# Redesigning a minibinder against an Azospirillum peptidase A1 domain-containing protein

The target is a peptidase A1 domain-containing protein from Azospirillum.

Target sequence: MLLNLRSVNGQPIANGTLNSGYIIGRQGIQVGLTADNTAGFRFAKLVPYAQYPGDWMMPSGCISVNPEVNRDANGPICTPANILVDTGIPQSYMTLPPTIRFDTVQQPDASEPNKSVGVLAPGTSVAVNIPDAASPIAVDSFIVGAGSPNEPQQVIPWSTDKRPPFINTGRHFLRQYQFLYDAKQGYVGMKDQPNPCGEQ

Starting binder sequence: MTQYLELENGNKARLDSDFEDDVLKATLTIDTPEGEIIIRFTDSDDRKNPEERNEKIREKLRKFGVRFHPPFLSPRLV

This is the structural model for those sequences.
Amino acid sequence: MLLNLRSVNGQPIANGTLNSGYIIGRQGIQVGLTADNTAGFRFAKLVPYAQYPGDWMMPSGCISVNPEVNRDANGPICTPANILVDTGIPQSYMTLPPTIRFDTVQQPDASEPNKSVGVLAPGTSVAVNIPDAASPIAVDSFIVGAGSPNEPQQVIPWSTDKRPPFINTGRHFLRQYQFLYDAKQGYVGMKDQPNPCGEQ
Amino acid sequence: MTQYLELENGNKARLDSDFEDDVLKATLTIDTPEGEIIIRFTDSDDRKNPEERNEKIREKLRKFGVRFHPPFLSPRLV
Repeated sequence: MLLNLRSVNGQPIANGTLNSGYIIGRQGIQVGLTADNTAGFRFAKLVPYAQYPGDWMMPSGCISVNPEVNRDANGPICTPANILVDTGIPQSYMTLPPTIRFDTVQQPDASEPNKSVGVLAPGTSVAVNIPDAASPIAVDSFIVGAGSPNEPQQVIPWSTDKRPPFINTGRHFLRQYQFLYDAKQGYVGMKDQPNPCGEQ
Repeated sequence: MTQYLELENGNKARLDSDFEDDVLKATLTIDTPEGEIIIRFTDSDDRKNPEERNEKIREKLRKFGVRFHPPFLSPRLV
């Protein structure tokens, strides 16, 4: 969101009192970080963005698909990936190396209804871990077709070794988590939504 | 919710946002010497290349003193 601010609601940006950053949750977007609004968040460190000094890379994490099939000598594979928590689309798009096996079916493309797109087949298990599977601050997991609230409308995979592994989670990720970005110190933060169904 | 912002370049802005029916909606209104700039954050209709579309809008926003950082809403200039 906005990074180059002088003040928020008349309060100057000031280290330790009002830090540059934002929170996305059921209240909308809250710009400016305080001790009160950051309470209860779990944090992961972001990598600096070399092309824009003072900016940070999107979160790293890992993607697990069908862990009973996609395994190595150390157990289920969780593929390291860049994680884009999107707020606009109900679909998810993922890029995985060709060594990760999954099945697809053809469906009408929700973005172009006269066209067909390959989507992850019903029964496919997906988990997205941020920043890793050992000590995650967020775990977004679902089985395609099971109808859980966090399940994307479609998951569109791309099998290639020509691109870094990646997921656009789509907006259903935010049904489970509030999202925090600390622009000053370079952290992503996650906190459970108080009510995933909006009952509060 | 509504927040009133002052950008580093001195331009004033207003951010209106709400989480309605599981959709985050936001409008950023920027007052510039050349007039008012309105950015709406809604569902993306360019779903195949969201990063490319966001990069184009990011470059336009920098001209008004706004740095746009992923992960973000899918921005749409009005």

All structures and binding outcomes here come from computational prediction, not from measurement.

## Round 1: R47→P

Replacing the binder's loop residue R47 with proline is predicted to improve binding. The arginine lies against target I89, Y93 and S111 and hydrogen bonds to Q91. Proline keeps Y93 and makes a backbone hydrogen bond to target N168. Elsewhere, binder K48 reaches target Y93 and binder R58 forms a salt bridge with target D55. Proline restricts the backbone, so it may hold the loop in a useful shape. This design becomes the incumbent.

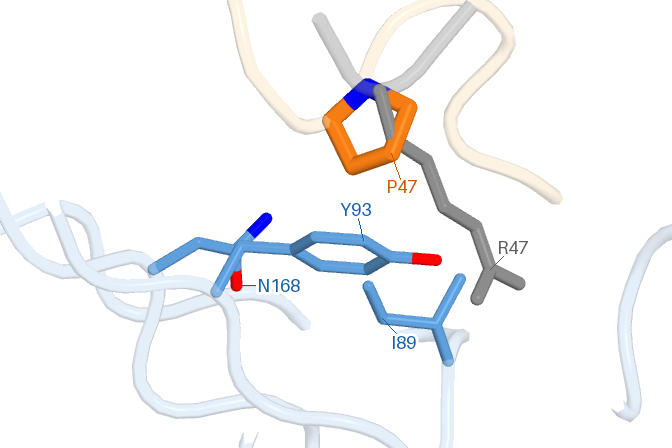
R47→P near target I89, Y93 and N168, with the old binder overlaid on the new pose, the old side chain gray, the new one orange and target residues blue. Throughout, dashed lines are the polar contacts of just the one model drawn; the text counts only contacts that most of the models share.

## Round 2: P71→I and F72→L

Predicted binding is essentially unchanged by this pair of loop replacements. Binder P71 only grazes target L84, whereas isoleucine reaches M58 and F179. Binder F72 sits among target Y22, M58, P59, F179 and Y181, while leucine meets Y22, I24 and T87. A gain and a loss could be cancelling, but the pair cannot be separated. Neither is kept.

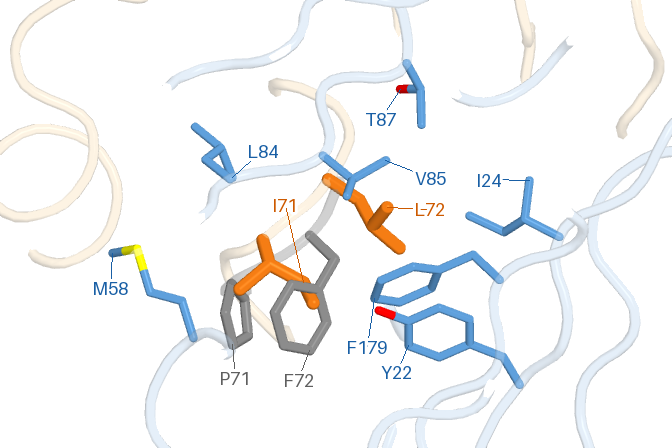
P71→I and F72→L among target Y22, I24, M58, T87 and F179.

## Round 3: F19→Y

The calculation shows no clear preference for F19→Y. On the binder's second strand, phenylalanine covers target I24, G25 and R26, and tyrosine retains only R26. The added hydroxyl finds no hydrogen bond partner on the target, and the incumbent stands.

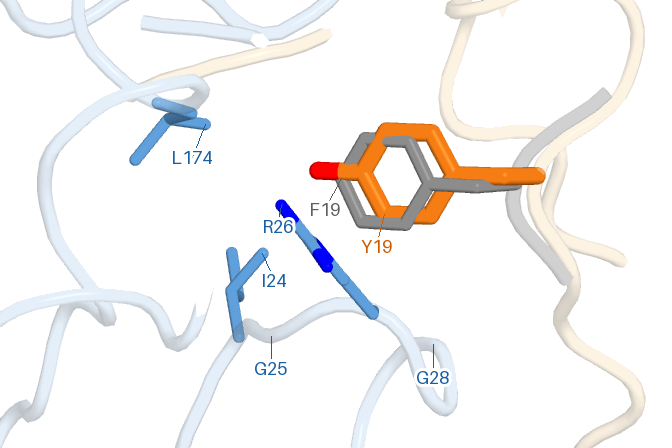
F19→Y beside target I24, G25 and R26.

## Round 4: L5→S and H69→R

Together, these replacements are predicted to bind worse. Binder L5, on the first strand, makes hydrophobic contact with target L5 and V8, which the small, polar serine hardly reaches. Binder loop residue H69 pairs backbone to backbone with target M1 and hydrogen bonds to D55. Arginine loses both, bonding instead to the backbone of target W56 and M57. Either replacement could be responsible, and both are dropped.

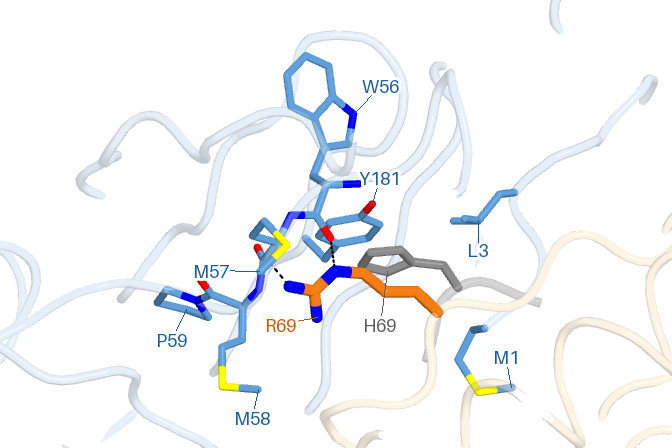
H69→R near target M1, L3, W56, M57 and Y181.

## Round 5: S44→E

Predicted affinity decreases with S44→E. The binder's loop serine sits at the fringe of target D86 and I89, while glutamate has no lasting contact. The backbone hydrogen bond from binder P47 to target N168 also disappears. A larger side chain may unsettle this loop, and a negative charge near target D86 could add to the problem. Serine stays.

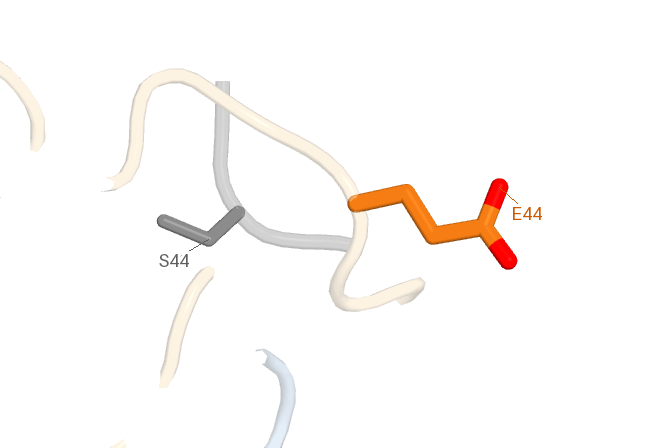
S44→E with the old binder overlaid on the new pose and no target residue close enough to draw.

## Round 6: L28→K

The L28→K design is predicted to bind more weakly. Leucine, on the binder's third strand, rests against target L2. Lysine shifts to target M1 and hydrogen bonds to its backbone, while binder G65 loses its backbone bond to target N4. The new bond probably does not repay swapping a hydrophobic contact for a charged group, and the replacement is discarded.

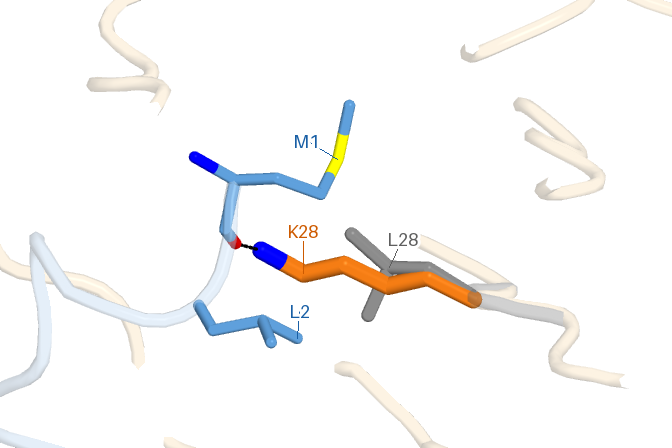
L28→K next to target M1 and L2.

## Round 7: E8→I

Isoleucine at binder position 8 leaves predicted binding about where it was. Both residues make backbone hydrogen bonds to target N4 and R6, although isoleucine loses the contact with target L5. This loop position seems to work mainly through its main chain, which would explain the tolerance. The incumbent keeps E8.

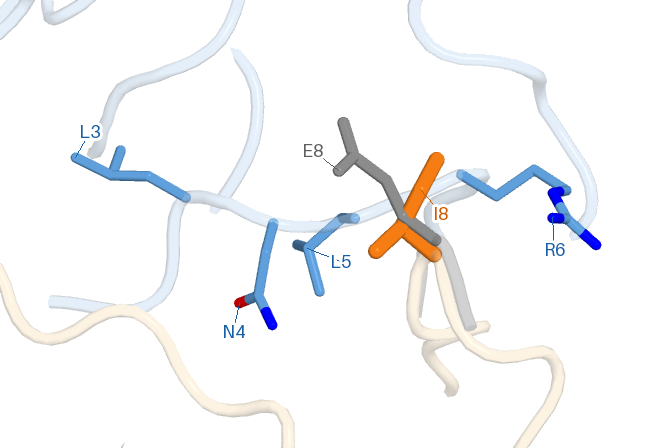
E8→I alongside target N4, L5 and R6.

## Round 8: D18→E

Lengthening binder D18 to glutamate makes no real difference to predicted affinity. Aspartate, on the second strand, brushes target G28, and glutamate brushes Q27 and G28. The charge is the same and neither engages the target closely, so little appears to be at stake. It is not adopted.

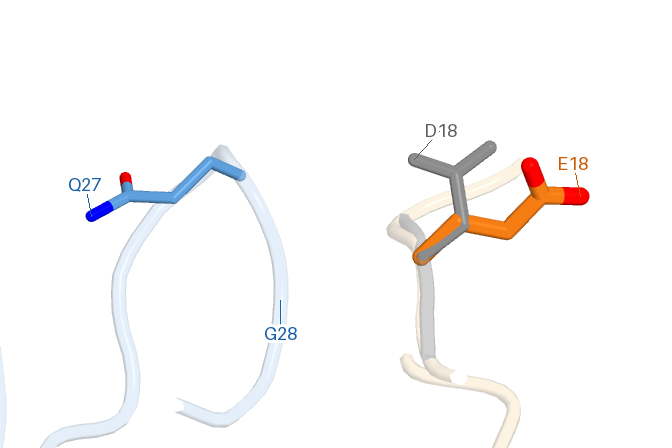
D18→E near target Q27 and G28.

## Round 9: F19→H

With histidine at binder position 19, predicted binding again holds level. The ring stays against target R26 and hydrogen bonds to the backbone of G25, but no longer meets I24. All the rings tried here reach R26, which may be why they are interchangeable. F19 remains.

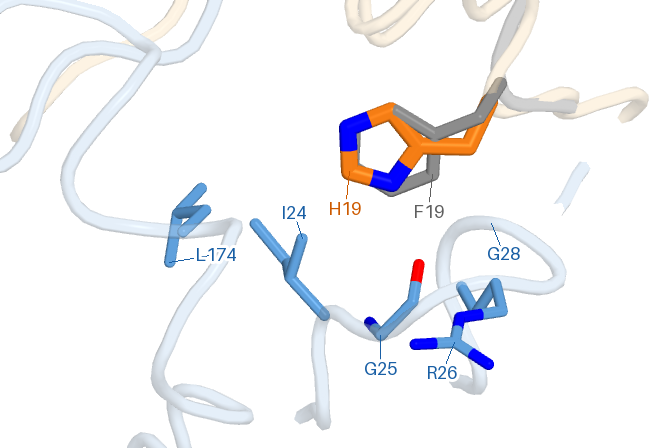
F19→H beside target I24, G25 and R26.

## Round 10: F72→Q

F72→Q is neither favored nor disfavored by the calculation. Of phenylalanine's largely aromatic surroundings, glutamine keeps contact with target F179 and hydrogen bonds to target Y22. That bond may offset the lost nonpolar contact, though the incumbent is not displaced.

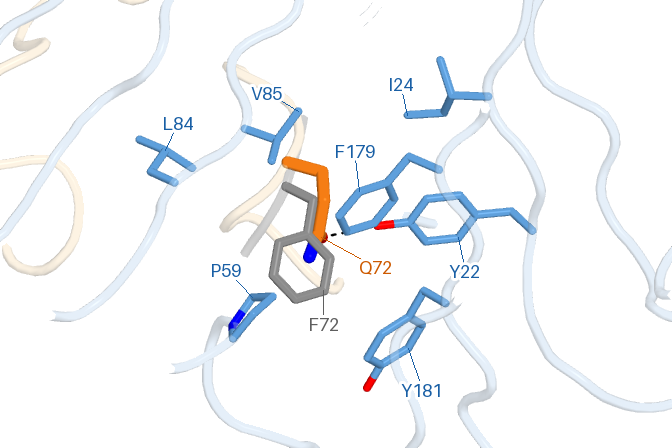
F72→Q among target Y22, P59, F179 and Y181.

## Round 11: D22→P

Predicted affinity holds steady with D22→P. The binder's loop aspartate forms salt bridges with target R171 and R175, both on a helix. Proline cannot do this, but lies against R171, H172 and R175, and the neighboring binder D21 takes up a salt bridge with R175. That handover plausibly softens the loss. D22 is retained.

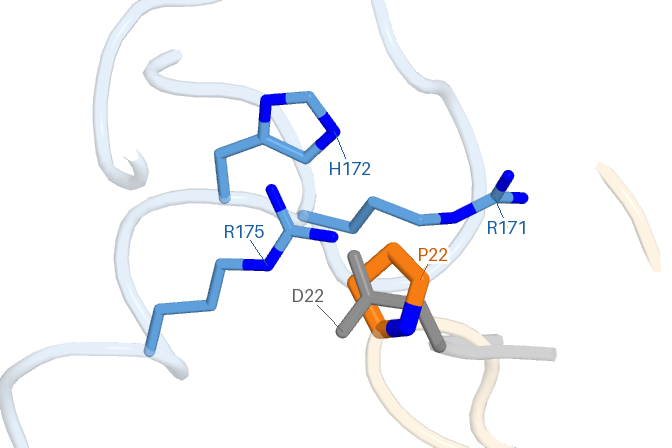
D22→P facing target R171, H172 and R175.

## Round 12: Q3→E

Predicted binding is reduced by Q3→E. On the binder's first strand, both residues touch target Q30 and V31 and hydrogen bond to the V31 backbone, so the local contacts do not explain the result. One possibility is that a charged carboxylate costs more to pull out of water than a neutral amide. Glutamine stays.

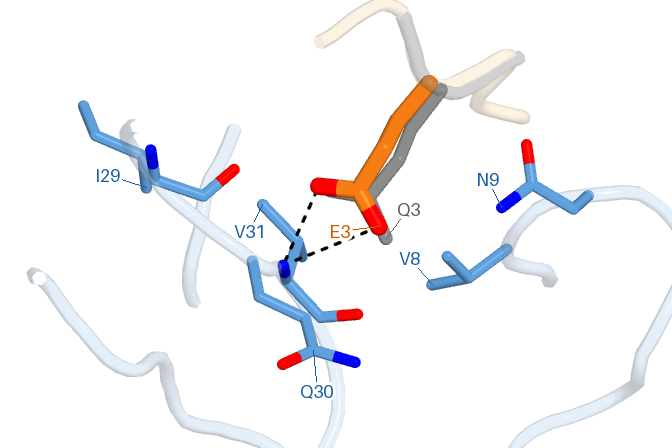
Q3→E against target Q30 and V31.

## Round 13: F72→M

Methionine at binder position 72 is predicted to bind about as well as phenylalanine. It keeps target Y22 and F179 and trades M58, P59 and Y181 for I24 and V85. A flexible nonpolar chain apparently finds another fit in the same patch. The incumbent is unchanged.

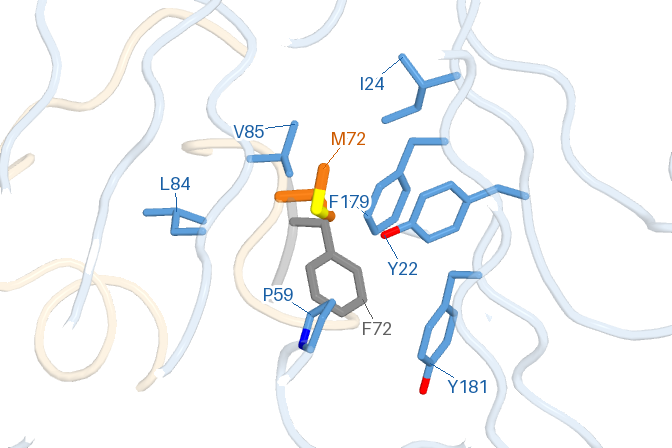
F72→M among target Y22, I24, V85 and F179.

## Round 14: P71→Y

P71→Y has no appreciable effect on predicted binding. Where the binder's proline only skims target L84, tyrosine lies against M58, P59 and F179 and hydrogen bonds to the I83 backbone. The added contact brings no computed benefit, for reasons that are unclear, and tyrosine is not kept.

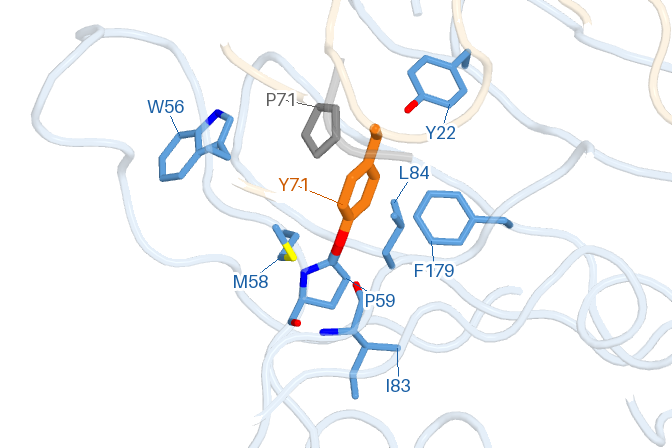
P71→Y near target M58, P59, I83 and F179.

## Round 15: A26→G

The A26→G design is predicted to bind more tightly. Alanine, on the binder's third strand, is only marginally in touch with target I29, and glycine has no persistent contact. Binder F41 now reaches target I29, binder F72 meets target L46, and binder R67 bonds to the backbone of target P53, while a few other contacts lapse. Removing the methyl group may let the neighbors settle differently, an indirect effect. This is the new incumbent.

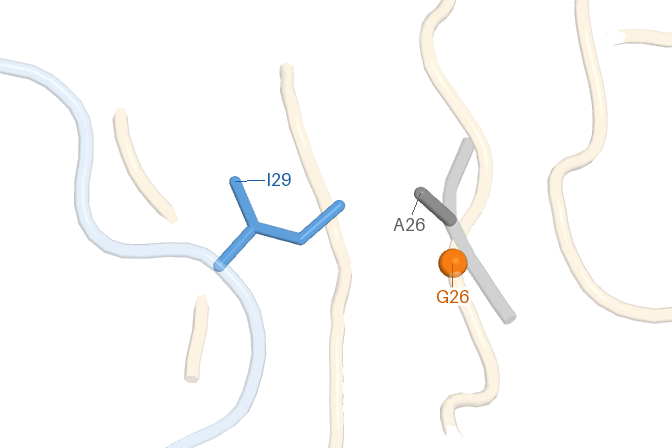
A26→G near target I29.

## Round 16: N11→F and P71→Q

Predicted affinity increases with this pair. Binder position 11, on the second strand, has no stable target contact as either residue. Binder Q71 rests against target M58 and makes a backbone hydrogen bond to Y22, which proline lacked. Binder H69 also bonds to target Y22, and binder E51 reaches target F166. The contacts point toward position 71, but neither replacement is tested alone, so the credit stays with the pair. Both enter the incumbent.

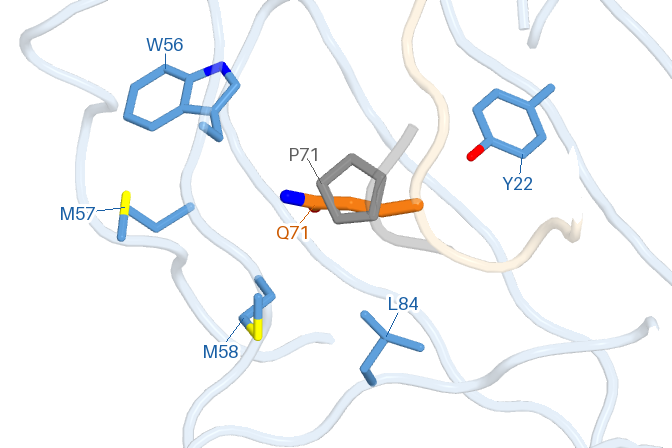
P71→Q beside target Y22, W56 and M58.

## Round 17: S44→F and F72→K

This combination is strongly disfavored by the calculation. Binder F44 loses serine's light touch on target G88 and I89. Binder F72 is surrounded by target Y22, P59, V85, F179, Y181 and V188, of which lysine keeps only F179. Salt bridges from binder K48 to target D109 and binder R53 to target D86 vanish, as does binder Q71's bond to target Y22. A charge in a hydrophobic patch may be costly, but enlarging S44 was already unfavorable with glutamate, so the blame cannot be assigned. Both are rejected.

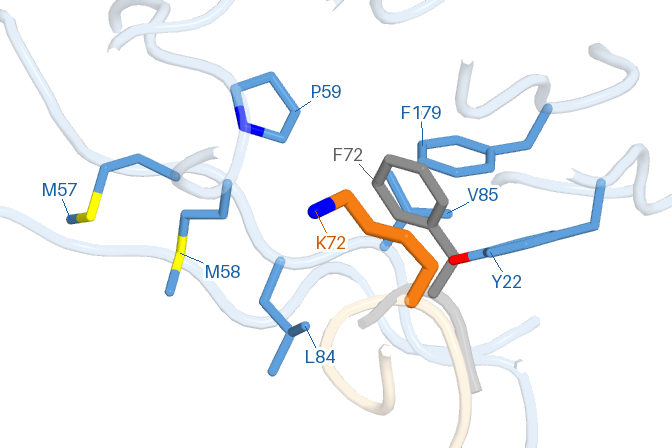
F72→K among target Y22, P59, V85 and F179.

## The resulting design

The overall best is the round 16 design, carrying N11→F, A26→G, R47→P and P71→Q. It is predicted to bind much better than the starting binder.

Final binder sequence: MTQYLELENGFKARLDSDFEDDVLKGTLTIDTPEGEIIIRFTDSDDPKNPEERNEKIREKLRKFGVRFHPQFLSPRLV

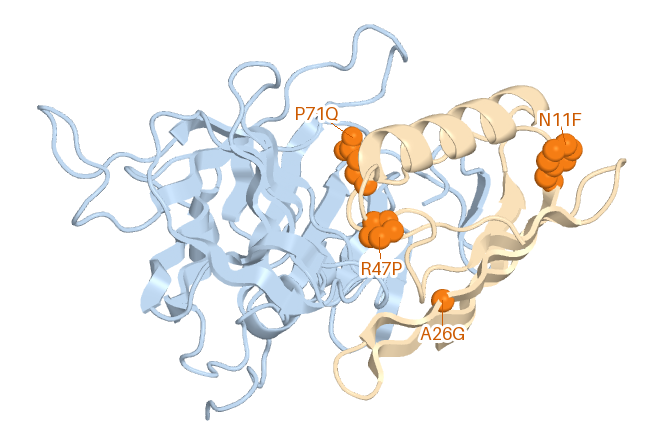
The whole final complex, with the target pale blue, the binder pale orange and side chains that differ from the start as orange spheres.

## What this target wants from a binder

The predictions favor a binder that follows the target's N-terminal segment with backbone hydrogen bonds, here from binder Y4, E6, E8, R67 and H69. Hydrophobic side chains flank that pairing: binder L5 against target L5 and V8, binder L28 against target L2, and binder L15, L24, F41 and L73 around target I29. Of these, only L5 and L28 were varied, and designs with polar residues there were disfavored.

Binder position 72 faces the patch around target Y22 and F179, where uncharged side chains are tolerated. Position 19 accepts several rings against target R26. Charge pairs complete the modelled interface, with binder E6 and D22 meeting target arginines and binder K48, R53 and R58 meeting target acids.

The computed gains come from proline at binder position 47, glycine at 26, and F11 with Q71 as a pair. The predictions argue against glutamate at 3 or 44, lysine at 28, and the combinations S5 with R69 and F44 with K72. They also suggest that adding contacts, as Y71 does, is not enough by itself.